# Editing a nanobody against a PPC domain-containing protein

The target, a PPC domain-containing protein from Archangium lansinium (possibly one domain of it): MPSSASWGNTVTLVTGVDGWDDDVTHPFLLNGAALVDLSENVGLKIAVPEGATKLTVTTQGPTGTSRDPGDVDLYILNLKPPSTTKYTCKSEYVGIKQVCTITNPPPGSWYIQTYLTSGTYDVKATYE

The starting binder, a nanobody: QVQLVESGGGLVQAGGSLRLSCAASGFTYIRMLLAWYRQAPGKEREWVAAIKSTGGSTRYADSVKGRFTISRDNAKNTVYLQMNSLKPEDTAVYYCNVIVSSYYDSRRQYWGQGTQVTVSA

Modelled complex:
């Protein structure tokens, strides 16, 4: 199981219906929480309240070794799961560290999707 | 179905240059991580350089940064490794590697057979 302790409080993956949100396959990540030591793609959500001034979603983790360059892609989209053609922000550089930052994010569920090609990673989402 | 064939290896004096090629066939995915690895005798295989099939992002191992350049020709389905300022420490079998990652399927990894690079003092 991934550990969440490296970036803040212990992560609780929360699943459920939040009104008209019908995608229970994307559990909620609490504000400032992280999933750590991931070895697969993940789909997550974070609920951004009205009035937030910044949403930051990051992937990172142990620096890649000399044997593995590491590669995880990050996509985010408001209100719906992202795809390769539908996203508010994507970050696809070679490596484990990716960042999406949204200034004055619209409120609601922000969907987070990762695609892991090589290595392991942590993912964290924070609004302020 | 999927094949990777390296070429361009050989013997070169220190300070010289070589260009490796990796011809890829049978790929139907547009999202790939393409990489060169090398393995010297008695050592573990290590990555050298990597390039995304989309966007062109690259990354290099510290030992080759500034000397090696990875590039890709989409029309020819070929990945290149331009190796400049070669050192004896670069002597190794160089392998082409492709990881295909789909949003819904398990990752698949493919290796070529390798091409020998020998750098003499």
């Amino acid at each position: 199981m991934p550990s969440s302790a490296s970036w803040g409080n212990t992560v609780t993956l929360v699943t459920g219906v939040d009104g008209w949100d019908d995608d229970v396959t994307h559990p909620f990540l609490l504000n400032g929480a992280a999933l750590v030591d991931l070895s697969e793609n993940v789909g997550l959500k974070i609920a951004v309240p009205e009035g937030a001034t910044k949403l930051t979603v990051t992937t990172q983790g142990p620096t890649g070794t000399s044997r593995d360059p590491g590669d995880v892609d990050l996509y985010i989209l408001n209100l719906k799961p992202p795809s390769t053609t539908k996203y508010t922000c994507k970050s696809e550089y070679v490596g484990i560290k990716q960042v999406c930052t949204i200034t004055n994010p619209p409120p609601g569920s922000w969907y987070i999707q990762t695609y892991l090609t090589s290595g392991t990673y942590d993912v964290k989402a924070t609004y302020e | 179905q999927v094949q990777l064939v390296e070429s361009g290896g050989g013997l070169v004096q220190a300070g010289g240059s070589l260009r490796l090629s990796c011809a890829a066939s049978g790929f139907t995915y547009i999202r790939m991580l393409l990489a060169w690895y090398r393995q010297a005798p008695g050592k573990e295989r290590e990555w050298v350089a990597a390039i995304k099939s989309t966007g062109g992002s690259t990354r290099y191992a510290d030992s080759v940064k500034g000397r090696f350049t990875i590039s890709r020709d989409n029309a020819k389905n070929t990945v290149y490794l331009q190796m400049n300022s070669l050192k004896p420490e670069d002597t190794a079998v160089y392998y082409c590697n492709v990881i295909v990652s789909s949003y819904y399927d398990s990752r698949r990894q493919y290796w070529g057979q390798g091409t020998q690079v020998t750098v003499s003092a």

The target's site spans strands and loops. It offers acidic D71, D73 and E92 near Y93 and V94, a loop from R67 to G70, a strand from Y115 to S118, and another loop around E40. The nanobody meets it with its three binding loops, CDR1 to CDR3, and part of its framework. Numbering is sequential, not by an antibody scheme.

Every structure and outcome here is computed, and none is measured in an experiment. Each mutant is compared with its parent, the best design so far.

## M32I

Binder M32, in CDR1, has no lasting contact with the target. Does a branched isoleucine change anything?

Prediction: The mutant matches the parent in silico and is not kept. I32 makes no steady contact either.

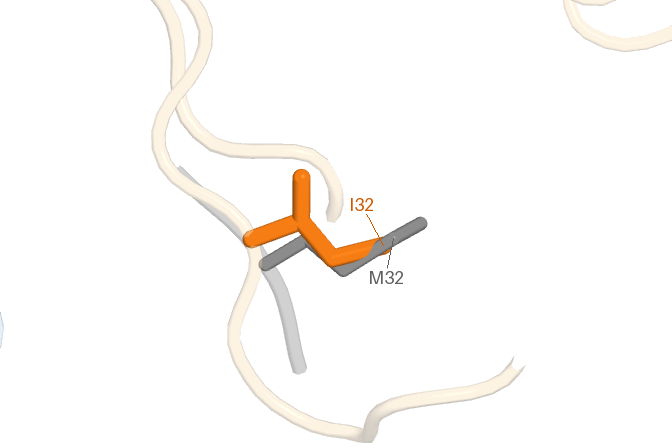
M32I, with no target residue near enough to draw; close-ups show old side chains in gray, new ones in orange and target residues in blue. Here and below, any dashes link polar atoms that lie close in one sampled model; only those that persist from model to model count as bonds in the text.

## L33F + K52R + S57G + Y103H

Binder L33 rests on target D71 and V94, while K52 forms salt bridges with target D71 and D73. S57 touches target Y93 and V94, and Y103 lies against target T84 and Y115. What happens when all four change?

Prediction: The edits are predicted to destabilize the complex severely, so the parent stays. No reliable pose emerges, and no single edit can be blamed.

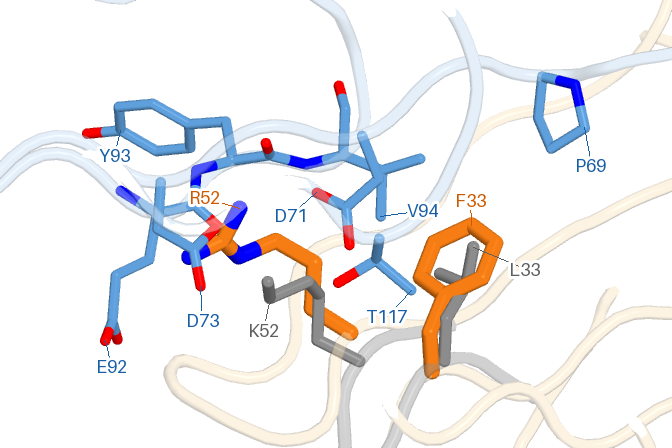
K52R and L33F, laid onto the parent's pose, near target D71, D73, E92 and V94.

## Y103W

How does a larger ring fare at binder Y103, the CDR3 residue lying against target T84 and Y115?

Prediction: Modelled stability is about unchanged, and the parent stays. W103 leaves both partners and only grazes target N41, suggesting that the tyrosine's contacts contribute little.

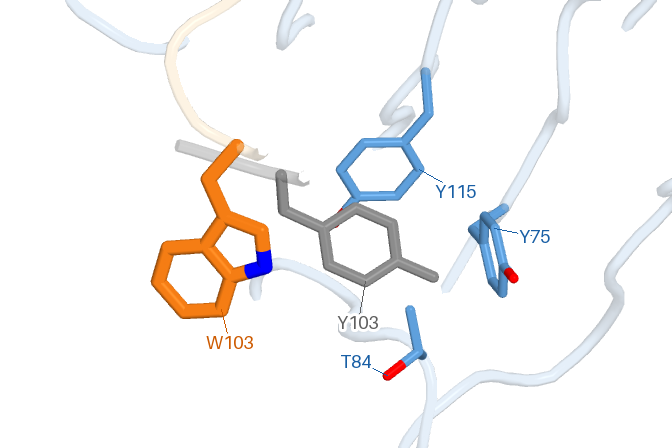
Y103W with target Y75, T84 and Y115.

## R31K

Binder R31, in CDR1, forms salt bridges with target D73 and E92 and a hydrogen bond to target Y75. What does lysine do here?

Prediction: It ties with the parent in silico, and arginine remains. K31 keeps the bridge to target D73 and hydrogen-bonds to target T117, so a positive charge near D73 may be enough.

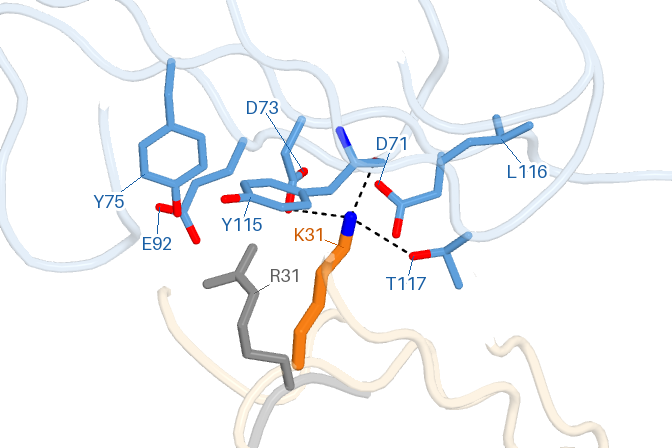
R31K among target D73, Y75, E92 and T117.

## S53V + G55N + S57N + V100I

Of these binder residues, only S57 in CDR2 steadily engages the target, leaning on its Y93 and hydrogen-bonding to its V94 backbone. How does the combination fare?

Prediction: This mutant outperforms the parent in silico and replaces it. N55 hydrogen-bonds to the target's E92 backbone, as binder K52 now does too. N57 keeps the serine's contacts and adds packing against target V94, while V53 and I100 find no steady partner. Binder R31 loses its bonds to target Y75 and E92, and K52 its packing on E92.

Asparagine's amide suits exposed backbone, so the CDR2 contacts are a plausible cause, though no edit is tested alone.

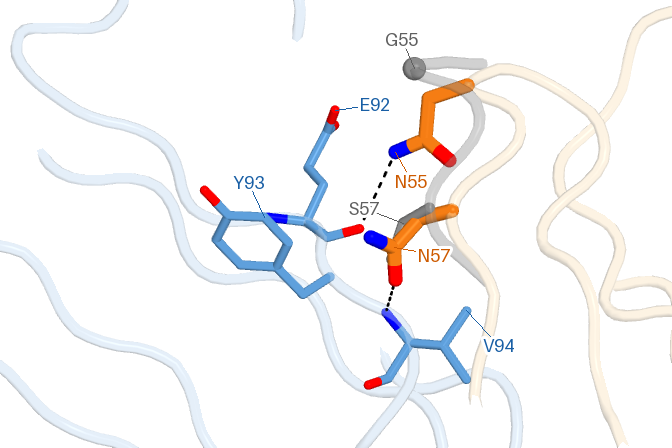
S57N and G55N beside target E92, Y93 and V94.

## S101G

In the new parent, CDR3 residue S101 sits against target T117 and hydrogen-bonds to it. What follows from removing its side chain?

Prediction: The mutant underperforms by a wide margin in silico and is dropped. It has no dependable pose. Losing the T117 contact may matter, and glycine may also leave the loop too flexible.

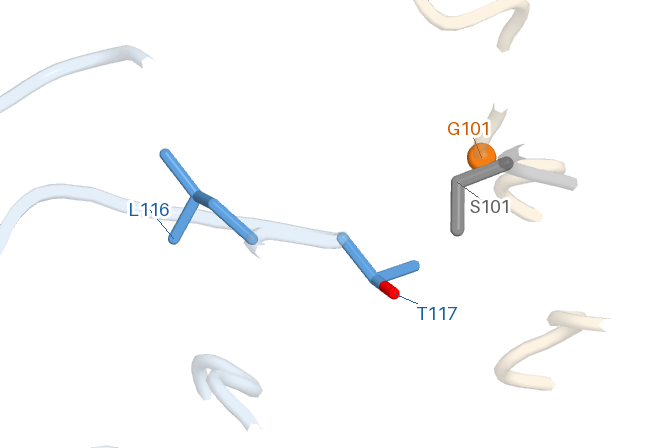
S101G with target L116 and T117.

## D105G

Binder D105, also in CDR3, lies against target E40, another acidic residue. What follows from removing this side chain?

Prediction: The edit is predicted to stabilize the complex and is carried forward. G105 merely brushes target N41. Elsewhere, binder R31 gains a hydrogen bond to target T117 and binder Y37 meets target D68, while binder W47 stops packing against target R67. Relief of charge repulsion is a likely reason, and glycine's backbone freedom may help as well.

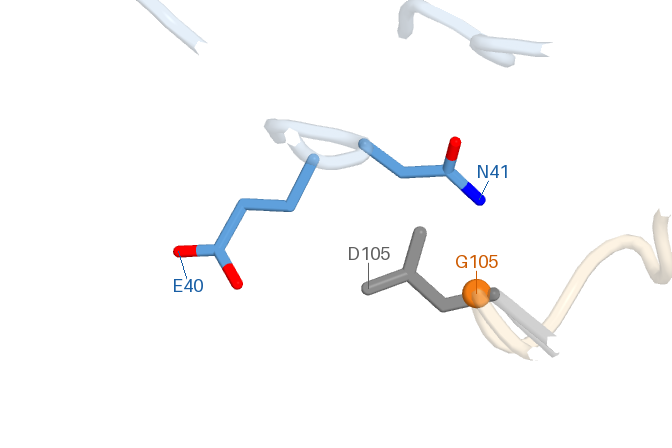
D105G with target E40 and N41.

## I99A

Binder I99, in CDR3, presses against target T117 and S118. How does the smaller alanine compare?

Prediction: Alanine outperforms isoleucine in silico, giving a new parent. A99 hardly reaches either residue, but hydrogen bonds appear from binder Y37 to target D68 and from binder Q109 to target S118. Packing on D68 and the bond from binder R31 to T117 are lost. Less bulk may let the neighboring polar groups settle into place.

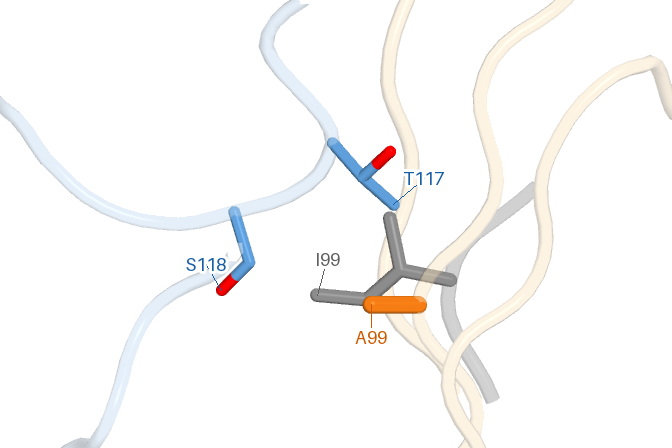
I99A with target T117 and S118.

## L33H

Binder L33, in CDR1, touches both charged D71 and nonpolar V94 on the target. What does a polar histidine do between them?

Prediction: It is predicted to destabilize the complex greatly, and leucine stays. H33 hydrogen-bonds to target D71 but leaves V94. Binder K52 also loses V94, and binder Q109 its bond to target S118, although binder W47 gains contact with target S66. The new polar bond probably cannot repay the lost nonpolar cover over V94.

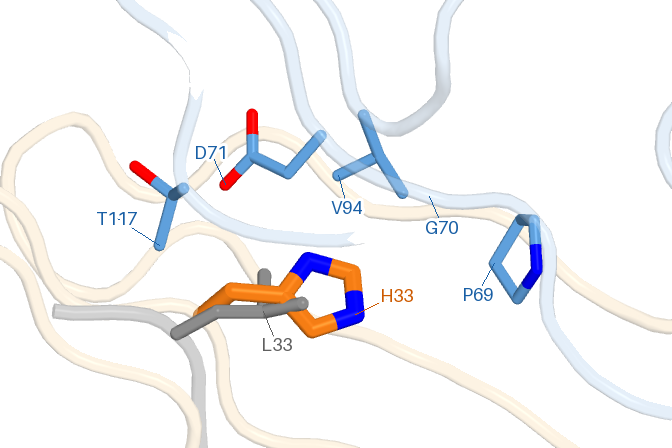
L33H among target P69, G70, D71, V94 and T117.

## M32I on the current parent

Binder M32 still has no steady target partner, but the design around it has changed. How does isoleucine fare now?

Prediction: This time the mutant underperforms in silico and is set aside. I32 likewise has no partner, so the contacts do not explain the result. An edit's effect can evidently depend on its parent.

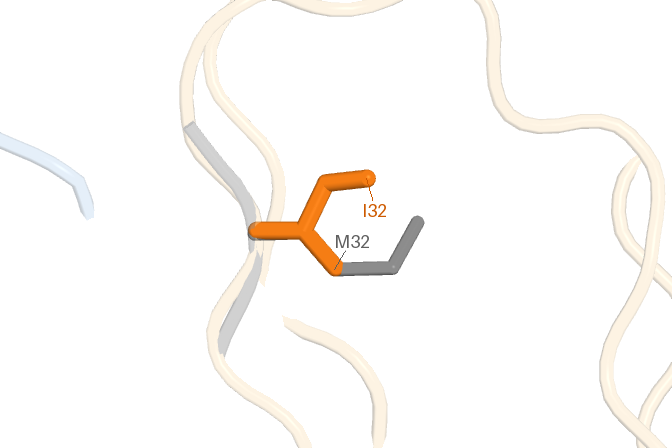
M32I, with no target residue within drawing range.

## N57R + A99R + S101R + G105R

Binder N57 holds target Y93 and V94. A99, S101 and G105 have only glancing contacts, the first two with the target's L116 to S118 stretch and the last with its N41. What do four arginines do at this acidic site?

Prediction: Together they are predicted to destabilize the complex, and none is kept. R99, R101 and R105 form salt bridges with target D68, D73 and E40, respectively. However, R57 gives up target V94, binder R31 loses its bridge to D73, and binder R107 loses its bond to target S39. The new pairings may displace useful contacts, though the individual effects cannot be separated.

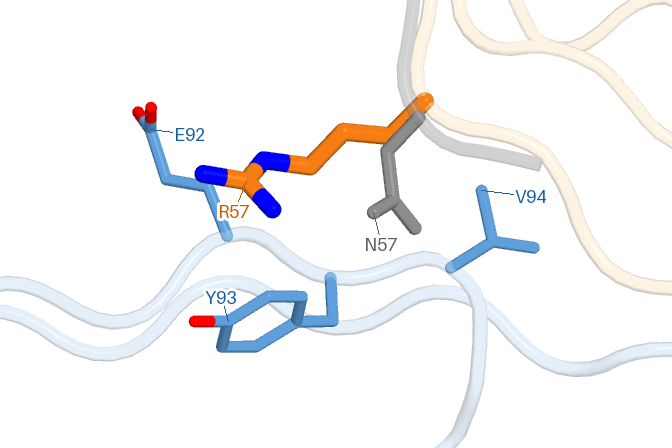
N57R beside target E92, Y93 and V94.

## I100W

Binder I100 just skims target T117. What does a bulky tryptophan bring?

Prediction: The mutant underperforms in silico, so I100 remains. W100 touches T117 no more firmly. Binder S101 gains contact with T117, while binder Q109 loses its hydrogen bond to target S118. The ring may shift CDR3 without adding useful packing of its own.

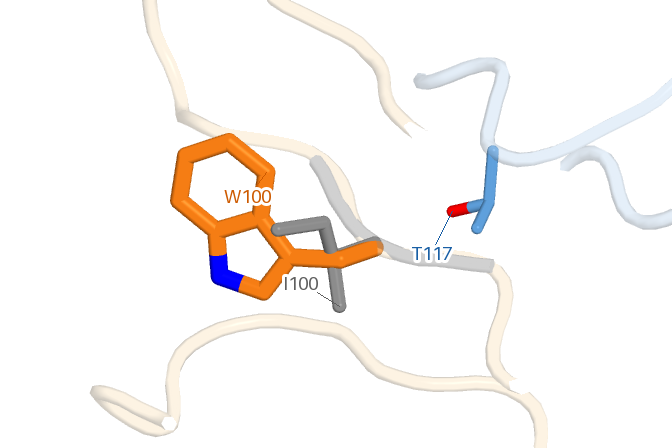
I100W with target T117.

## G105V

Binder G105 lightly touches target N41. How does an uncharged, branched valine fare there?

Prediction: Valine is predicted to destabilize the complex, and glycine stays. V105 has no steady partner, although binder E44 and S101 gain contacts with target R67 and T117, respectively. Since both aspartate and valine trail glycine, small size or backbone freedom probably matters here beyond charge.

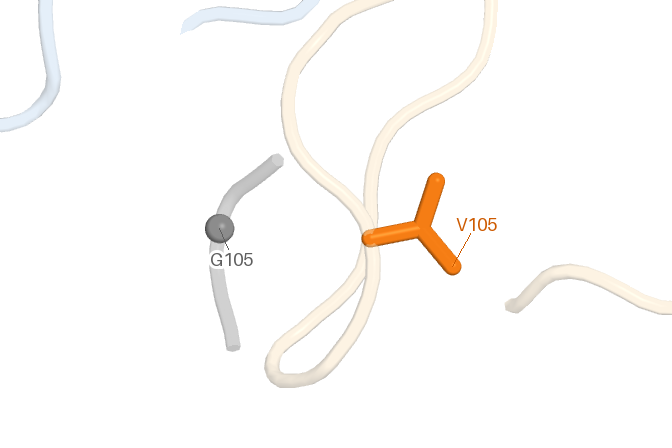
G105V, with the parent laid onto the mutant's pose and no target residue near enough to draw.

## A50W

Binder A50, in CDR2, makes faint contact with target V94. What happens with a large aromatic side chain in its place?

Prediction: The mutant underperforms heavily in silico and is discarded. No trustworthy pose is found, perhaps because tryptophan has no room between target P69 and V94.

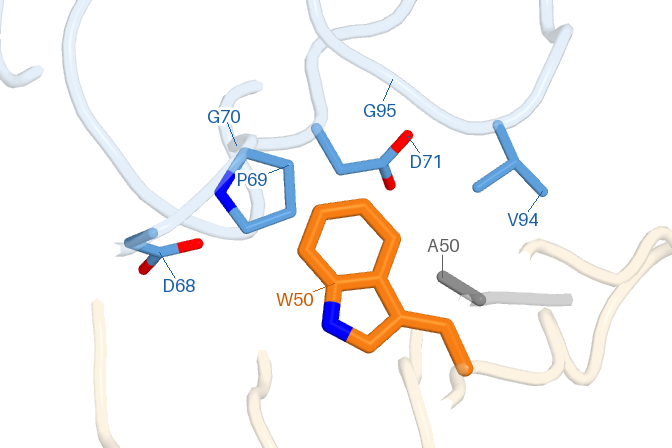
A50W with target D68 to D71, V94 and G95.

## V53A + A99I + S101A + Y103P

In this parent, binder V53 and Y103 have no steady contacts, while A99 and S101 skim the target strand around T117. How do these edits fare together?

Prediction: The set is predicted to destabilize the complex, leaving the parent in place. I99 and A101 both rest on target T117, while A53 and P103 find no partner. Hydrogen bonds from binder K52 to target E92 and from binder Q109 to target S118 disappear. This fits the earlier preference for alanine at 99, but the other edits may contribute.

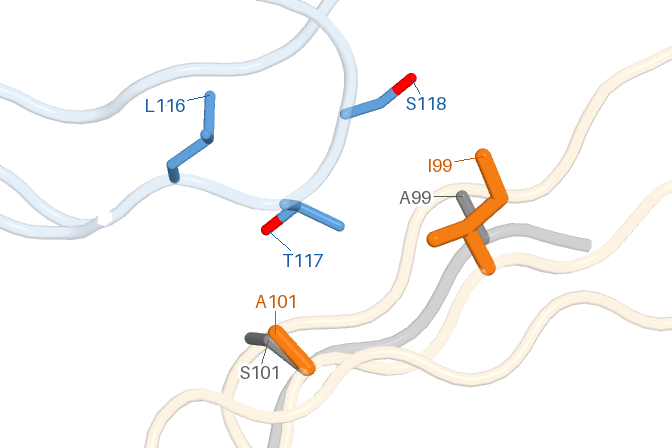
A99I and S101A with target L116, T117 and S118.

## R31K + N57H + S101T + R107W

Binder R31 engages target D73, Y75 and Y115, and N57 holds target Y93 and V94. S101 brushes target L116 and T117, while R107 lies on both and hydrogen-bonds to the target's S39 backbone. What does replacing all four do?

Prediction: In silico, the mutant underperforms sharply and is not kept. K31 retains the bridge to target D73, and H57 and T101 bond to the target backbone at E92 and L116. W107 spreads along target L116 to G119. Yet the bonds to target Y75, V94, S39 and S118 are gone. These losses may outweigh the broader packing, though no single edit is isolated as the cause.

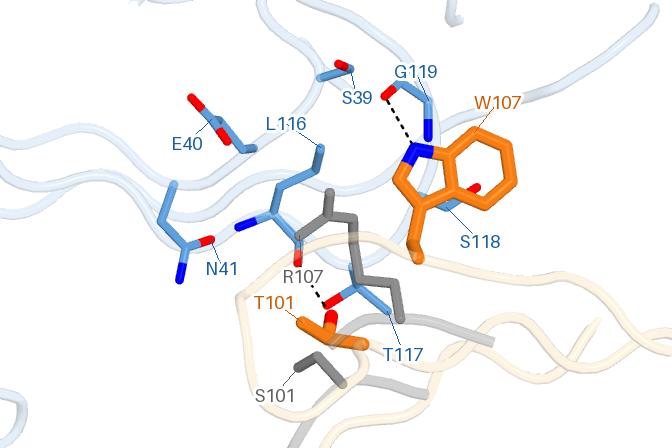
R107W and S101T with target S39 to N41 and L116 to G119.

## The resulting design

The best design carries S53V + G55N + S57N + I99A + V100I + D105G. It far outperforms the starting nanobody in silico, and its interface is predicted with moderate confidence.

Its sequence: QVQLVESGGGLVQAGGSLRLSCAASGFTYIRMLLAWYRQAPGKEREWVAAIKVTNGNTRYADSVKGRFTISRDNAKNTVYLQMNSLKPEDTAVYYCNVAISSYYGSRRQYWGQGTQVTVSA

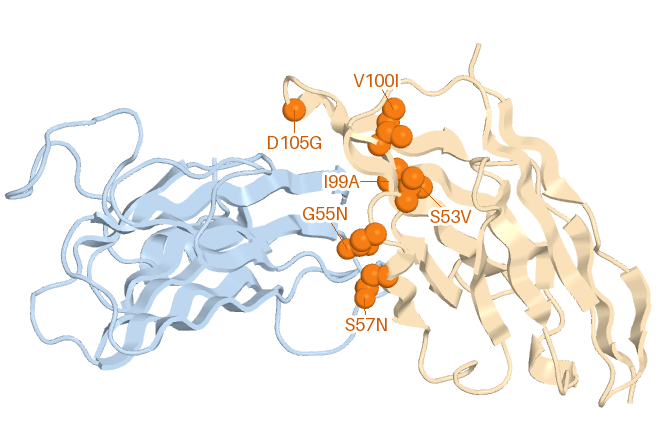
The whole final complex, with the target in pale blue, the binder in pale orange and side chains that differ from the start as orange spheres.

## What this target wants from a binder

The predictions favor positive side chains at binder positions 31 and 52, facing target D73 and, for K52, also D71. Around target V94, they favor nonpolar L33 and a small residue at binder position 50. Binder N55 and N57, which arrived within a group of edits, supply amides for the target backbone at E92 and V94.

Framework residues Y37, E44 and W47 hold the target's R67 to P69 loop, while binder R107 and Q109 engage its L116 to S118 strand. Elsewhere in CDR3, the predictions favor small residues: alanine at 99, serine rather than glycine at 101, and glycine at 105.

They disfavor an acidic side chain beside target E40, histidine at binder position 33, tryptophan at 50 or 100, and adding several arginines at once. In these models, a new contact is worth judging by what it displaces as well as by what it adds.